# Replacing residues in a nanobody against a DUF2249 protein

The nanobody covers a proline-rich loop and the neighbouring helical surface of a DUF2249 domain-containing protein from Xanthomonadaceae. The patch is largely nonpolar, with a few charged residues mixed in.

Target sequence: MRIRLDLRHLPPPEPMERILDALSTLAPGQWLDASTPMRPLPLWSLLGRDGFAWRLLEDAPGHARMAIWQRGDAAASVSVEASAPP

Starting nanobody: QVQLVESGGGLVQAGGSLRLSCAASGFIGNIIYMHWYRQAPGKEREWVAAIEAVQGETHYADSVKGRFTISRDNAKNTVYLQMNSLKPEDTAVYYCNVLQVISIGRYEHYWGQGTQVTVSA

Predicted starting complex, target first:
Amino acid sequence: MRIRLDLRHLPPPEPMERILDALSTLAPGQWLDASTPMRPLPLWSLLGRDGFAWRLLEDAPGHARMAIWQRGDAAASVSVEASAPP
Amino acid sequence: QVQLVESGGGLVQAGGSLRLSCAASGFIGNIIYMHWYRQAPGKEREWVAAIEAVQGETHYADSVKGRFTISRDNAKNTVYLQMNSLKPEDTAVYYCNVLQVISIGRYEHYWGQGTQVTVSA
């Protein structure tokens, strides 16, 4: 199940905070579809350390879009693949 | 715990300049963003500028772009706000803030006590 957040209108650090809050309550089979004004470079190492997988869906000026889910969650991973651009 | 000490505020004429400093101490690991905020009397606190701790990317509110510059000195764990072309509407208490991220779902903001900036016409 996709949880969509469009955070492009928020100044730092609010996009980071909203992503962290959403991930803290992410259930099995869910994935986060987040849009931020820029790539959240500090987030990547935190995700890897804390057992999350992620994939950039879009990376353009003013719009970084990413999918984030729990590593090993096959239902979430399949759902992300079905929704991702080619 | 992170402690923040601001300095550099004061009274300045419109068109003038000030440089604010914020020295961070204590357990300063995992600081991801360093910010300046300001609050004028009777208004909500507003974000002014941010600097990202890893690559040093800077971001500014539209109201200060081209006039203010955020920077940092990593050796001193100090963040600066260079404020040029000051206007009376810049009058506010300026606060330093850091975002420290311990883990997914565990993050903390730390605030300084603030420094007064007054810009006279």
């Amino acid at each position: 199940m996709r949880i969509r957040l469009d955070l492009r209108h928020l100044p730092p650090p609010e996009p980071m905070e909203r992503i962290l809050d959403a991930l803290s309550t992410l259930a099995p089979g869910q994935w986060l579809d987040a849009s931020t004004p820029m790539r959240p470079l500090p987030l990547w190492s935190l995700l890897g350390r804390d057992g999350f997988a992620w994939r950039l869906l879009e990376d353009a000026p003013g719009h970084a879009r990413m999918a984030i889910w729990q590593r090993g969650d096959a239902a979430a991973s399949v759902s992300v693949e079905a929704s991702a651009p080619p | 715990q992170v402690q923040l000490v601001e300095s550099g505020g004061g009274l300045v004429q419109a068109g003038g300049s000030l440089r604010l400093s914020c020295a961070a101490s204590g357990f300063i690991g995992n600081i991801i963003y360093m910010h300046w905020y300001r609050q004028a009397p009777g208004k909500e606190r507003e974000w002014v500028a941010a600097i990202e701790a890893v690559q040093g990317e800077t971001h500014y509110a539209d109201s200060v772009k081209g006039r203010f510059t955020i920077s940092r000195d990593n050796a001193k764990n100090t963040v600066y706000l260079q404020m040029n072309s000051l206007k009376p509407e810049d009058t506010a208490v300026y606060y330093c803030n850091v975002l420290q991220v311990i883990s997914i779902g565990r993050y903390e903001h730390y605030w300084g006590q603030g420094t007064q900036v007054t810009v006279s016409a």

Residues are numbered sequentially along each chain, without an antibody numbering scheme. All structures and outcomes here are computational predictions, and none has been confirmed by experiment.

At the outset, the nanobody's Y33, H35, W47 and A50 gather around the target's prolines P11 to P13. CDR2 also reaches target M38, L41 and P42, while CDR3 lies across the helices bearing L20 and D50. Each trial makes one or two replacements in the template, the best design so far, and is compared with it.

## Trial 1: I104→M

I104→M in CDR3 ranks worse than the template. The isoleucine rests against target L23, D50 and F52, with a backbone hydrogen bond to D50. Methionine keeps all this and adds target L20, S24, L46 and L47, while binder G105 gains a backbone bond to target L20. The extra contacts do not explain the decline, though a flexible chain may cost more to hold in place than a compact, branched one.

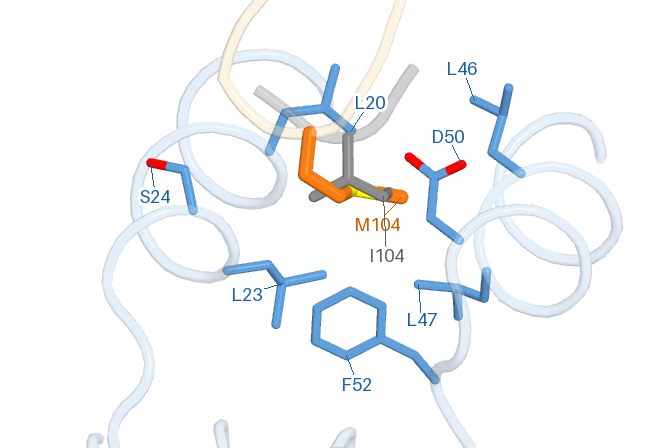
I104→M is shown among target residues including L20, L23, D50 and F52, with the old side chain gray, the new one orange and the target's residues blue. In every panel, a dashed line is a polar contact in that particular model; the discussion ignores those that don't recur across predictions.

## Trial 2: A50→S/Y107→F

A50→S/Y107→F gives a poorer predicted binder. In CDR2, serine only grazes target P12, against which alanine sat. In CDR3, phenylalanine still lies on target E17, L20 and D21, but lacks the hydroxyl needed for tyrosine's hydrogen bond to D21. Either loss could be responsible, and a new contact between binder Y33 and target M16 does not compensate.

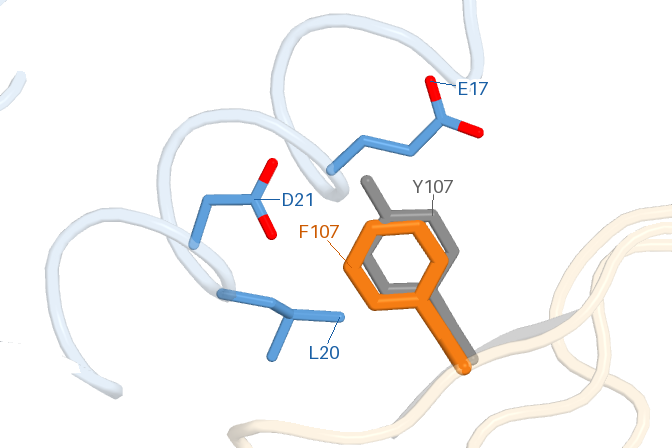
Y107→F is shown beside target E17, L20 and D21.

## Trial 3: I104→T

With I104→T, the modelled interaction gets weaker. Threonine retains isoleucine's contacts, adds target L20 and L46, and forms a second hydrogen bond to target D50. It is branched like isoleucine, so the likely drawback is a polar hydroxyl among leucines and a phenylalanine, where a new bond may not repay the loss of water.

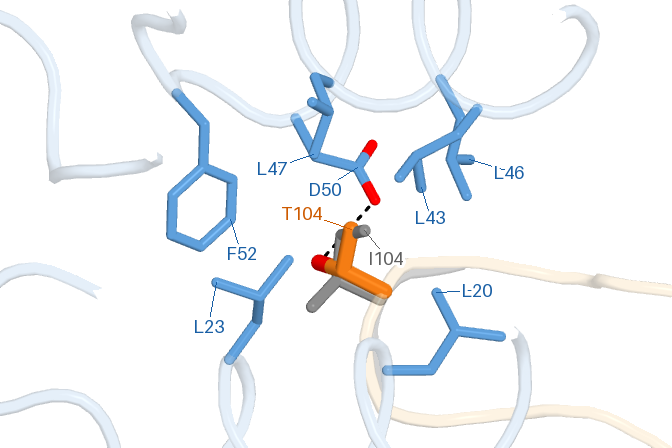
I104→T is shown with target L20, L23, L46, D50 and F52.

## Trial 4: Q55→N

Q55→N ranks about level with the template. Both amides lean on target L41, so this CDR2 position seems to tolerate a side chain one carbon shorter. The template keeps its glutamine.

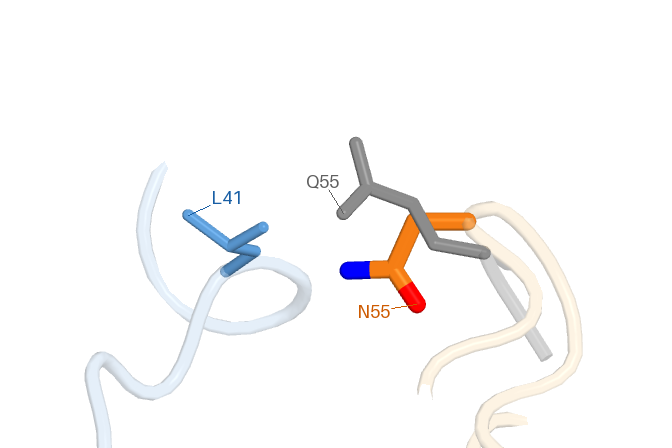
Q55→N is shown next to target L41.

## Trial 5: Y33→L/S103→L

The pair Y33→L/S103→L is inferior by the score. In CDR1, tyrosine covers target P12 and P13, whereas leucine only brushes P13, and binder H59 also loses P12. Position 103 in CDR3 has little contact with either side chain. Aromatic rings stack well against prolines, so losing Y33 is the more plausible cause, although it is not tested alone.

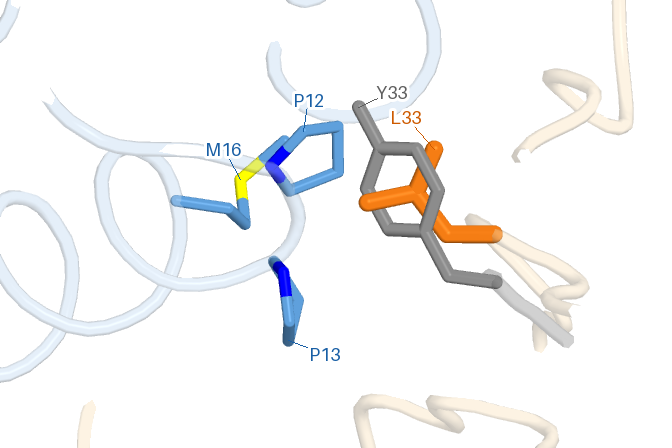
Y33→L is shown near target P12, P13 and M16.

## Trial 6: I104→G

I104→G is far less likely to bind, by the model, which finds no reliable placement for the nanobody. Glycine removes the side chain that meets target L23 and F52 and makes the backbone more flexible. Both effects could loosen this part of CDR3.

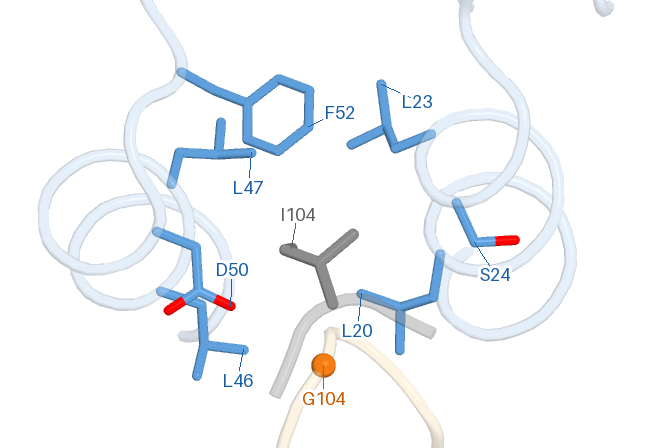
I104→G, laid onto the earlier design's pose, is shown with target L23, D50, F52 and their neighbours.

## Trial 7: L99→S/G105→S

Together, L99→S/G105→S in CDR3 rank far worse. The predicted complex is too uncertain for new contacts to be read. Serine at 99 gives up the leucine that lay on target P13, while serine at 105 adds a side chain close to target L20 and S24. Lost nonpolar contact, crowding or a changed loop shape could each contribute.

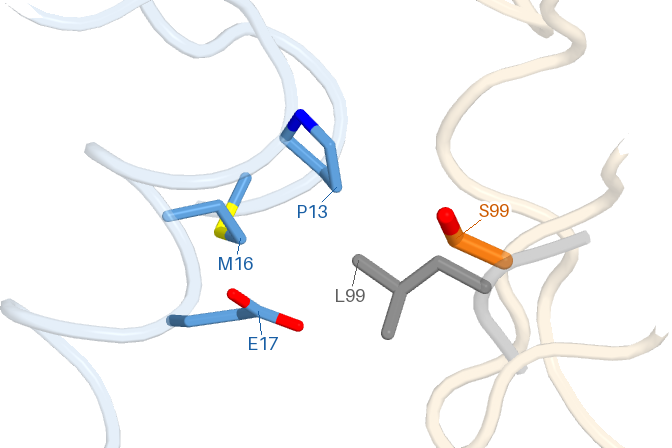
L99→S is shown with target P13, M16 and E17.

## Trial 8: A50→E/I104→L

A50→E/I104→L is a poorer predicted binder, again without a trustworthy arrangement of the two chains. Glutamate introduces bulk and charge where alanine met target P12. Leucine keeps position 104 nonpolar but moves its branch point outward, which might fit less well against target L23 and F52. The two effects cannot be separated.

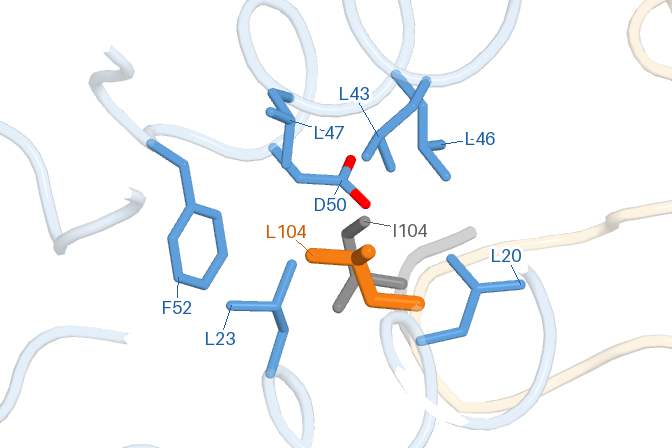
I104→L is shown among target residues including L23, D50 and F52.

## Trial 9: E57→R

E57→R in CDR2 is superior by the score. Glutamate hardly reaches target M38, but arginine lies along M38 and L41 and donates a hydrogen bond to the backbone of target R39. Its long stem and hydrogen-bonding tip appear to suit a loop that offers both nonpolar side chains and an accessible backbone. Binder Y33 also gains target M16, and binder Q55 gains target P42. R57 joins the template.

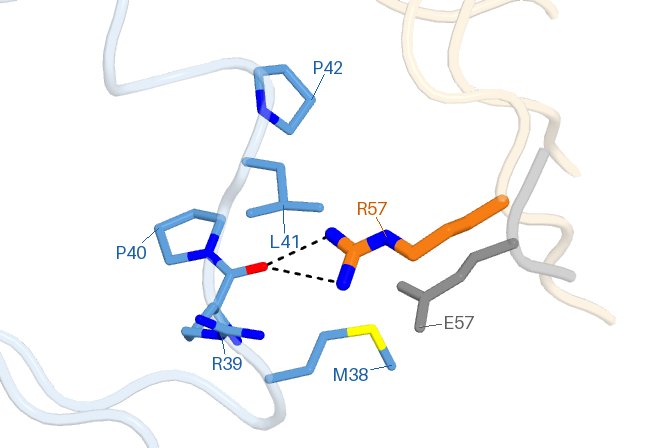
E57→R is shown against the target stretch from M38 to P42.

## Trial 10: E52→Y/V101→W

Under E52→Y/V101→W, the modelled interaction becomes much weaker, and no dependable binding geometry emerges. In the template, E52 of CDR2 touches target P42, and V101 of CDR3 sits against target L20 and L46. One or both of the large rings may simply lack room.

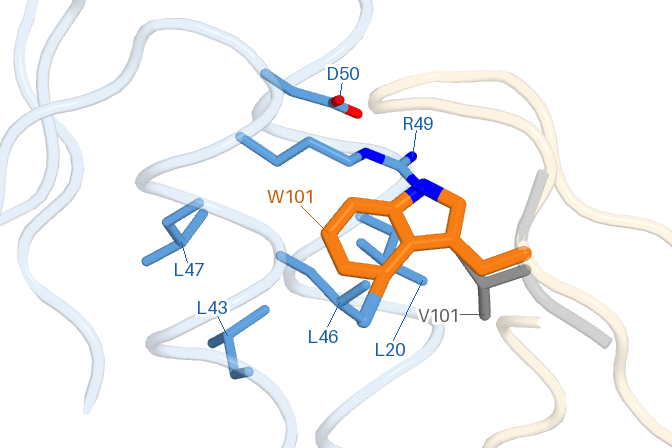
V101→W is shown with target residues including L20, L46 and R49.

## Trial 11: I104→V

I104→V leaves the ranking essentially unchanged. Valine preserves the contacts with target L23, D50 and F52 and the backbone bond to D50, and it also touches target L20 and S24. Like isoleucine, it is nonpolar and branched at the β-carbon, which may be what this site needs. The template retains I104.

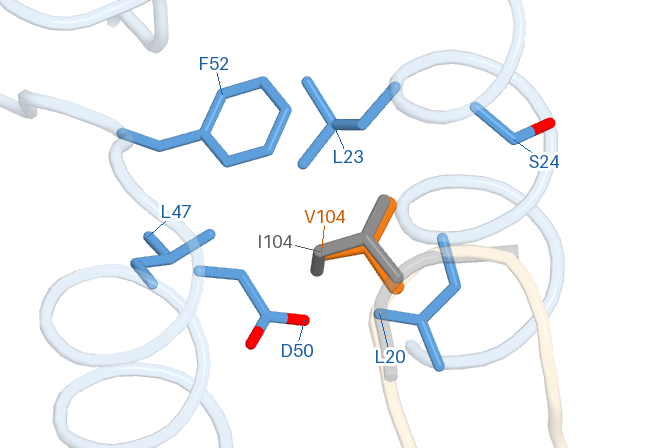
I104→V is shown with target L20, L23, S24, D50 and F52.

## Trial 12: I32→L/I104→F

The design with I32→L/I104→F ranks far worse. In CDR1, leucine keeps target P42 and L46 and adds M16. Phenylalanine still meets target L23, D50 and F52 and adds L20 and L47, but two backbone hydrogen bonds vanish: its own to target D50, and that of binder I102 to target R49. The ring may push CDR3 out of position, though L32 could share the blame.

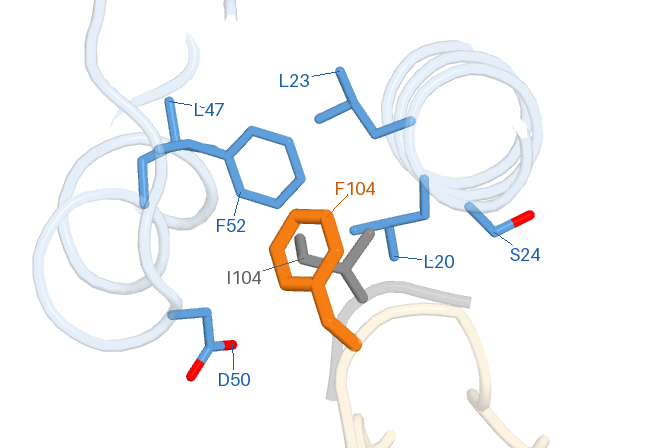
I104→F is shown with target L20, L23, L47, D50 and F52.

## Trial 13: Y33→S/I102→V

By the model, Y33→S/I102→V is less likely to bind. Valine maintains the backbone bond to target R49, but serine trades tyrosine's coverage of target P12, P13 and M16 for a faint contact with P13. Binder E52 and Q55 also let go of target P42, and binder N30 loses a hydrogen bond to target R49. As in trial 5, the pattern points to the missing ring without isolating it.

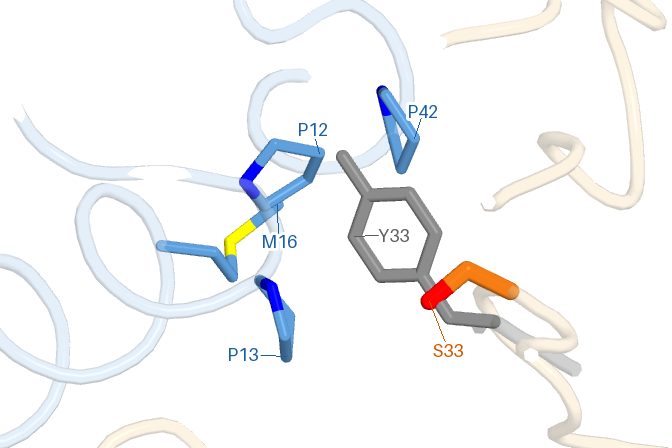
Y33→S is shown with target P12, P13, M16 and P42.

## Trial 14: R57→M/Y107→W

R57→M/Y107→W proves inferior by the score. Methionine keeps target L41 but loses M38 and the bond to the R39 backbone. Tryptophan stays on target E17 and L20 but loses D21, hydrogen bond included. Binder Y33 and Q55 also part from target P12 and P42, respectively. Each replacement removes a polar link, so either could account for the decline.

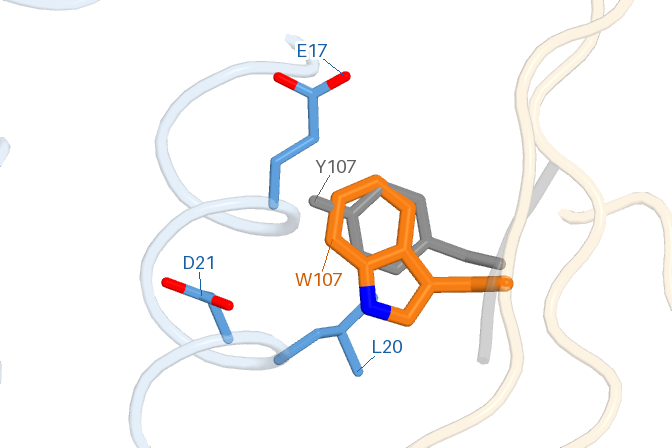
Y107→W is shown beside target E17, L20 and D21.

## Trial 15: I32→V/L99→F

With I32→V/L99→F, the modelled interaction gets stronger. Valine keeps target P42 and releases L46. Where leucine met only target P13, phenylalanine spans P13, M16 and E17. Binder I104 gains target S24, and binder H109 shifts its packing from target E17 to P13. The broader ring at 99 is an appealing explanation, but neither replacement is tested alone. Both enter the template.

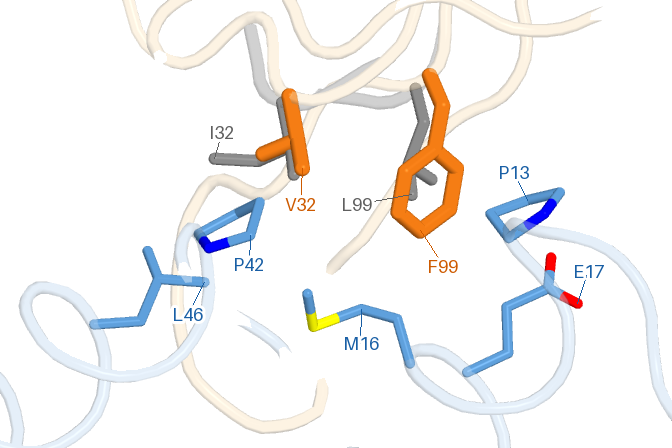
L99→F and I32→V are shown with target P13, M16, E17, P42 and L46.

## Trial 16: H59→M/I104→V

H59→M/I104→V yields a better predicted binder. In CDR2, methionine touches the same target residues as histidine, P12 and M38, and may suit these nonpolar partners better. Valine adds target L20 and keeps the backbone bond to D50. Its neutral result in trial 11 hints that M59 matters more, but the template has changed since then. Both replacements are kept.

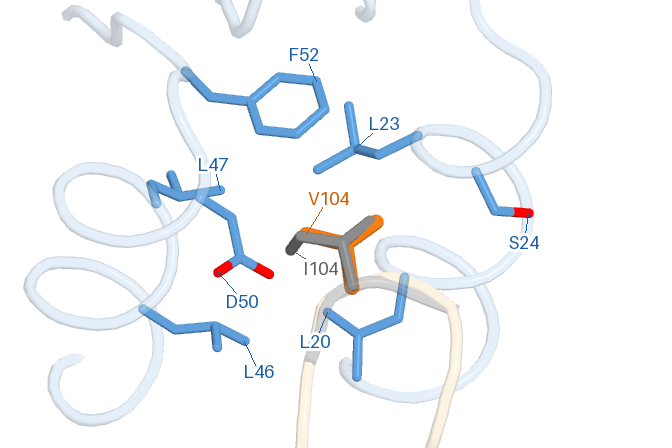
I104→V is shown with target residues including L20, L23, S24, D50 and F52.

## The resulting design

The best design overall comes from trial 16 and carries I32→V/E57→R/H59→M/L99→F/I104→V. It ranks far better than the starting nanobody, and its interface is predicted with confidence.

Final nanobody: QVQLVESGGGLVQAGGSLRLSCAASGFIGNIVYMHWYRQAPGKEREWVAAIEAVQGRTMYADSVKGRFTISRDNAKNTVYLQMNSLKPEDTAVYYCNVFQVISVGRYEHYWGQGTQVTVSA

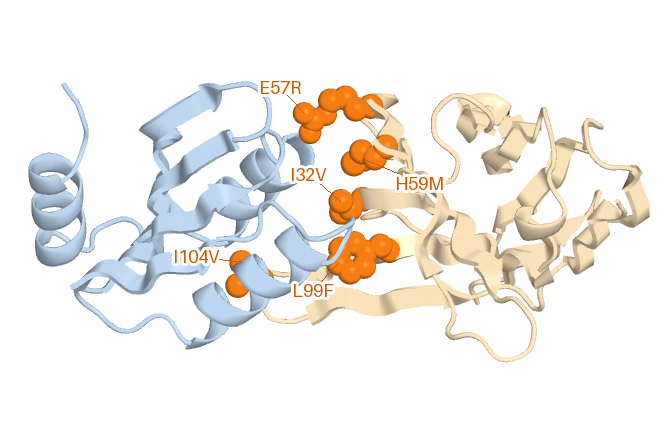
The whole final complex is shown with the target pale blue, the nanobody pale orange and the side chains that differ from the start as orange spheres.

## What this target wants from a binder

Around the target's P11 to P13, the predictions favor aromatic and nonpolar cover. The binder supplies it through Y33, H35, W47, a small A50, M59 and F99, with Y33 and F99 extending to target M16. Designs that shrink Y33 or put a polar residue at 50 or 99 fare worse, though always with a second replacement present.

Along the target's M38 to P42, the model prefers arginine at binder position 57, which combines packing with a hydrogen bond to the R39 backbone. Binder position 55 accepts either glutamine or asparagine.

On the helices, the predictions favor isoleucine or valine at binder position 104, facing target L23 and F52, with V101 nearby. They also favor keeping the CDR3 backbone bonds to target R49 and D50, and the bond from binder Y107 to target D21. Methionine, threonine and especially glycine are best avoided at 104, and paired replacements argue against large rings at 52, 101 and 104. Side chains that match the local shape and polarity appear to count for more than those that simply touch more of the target.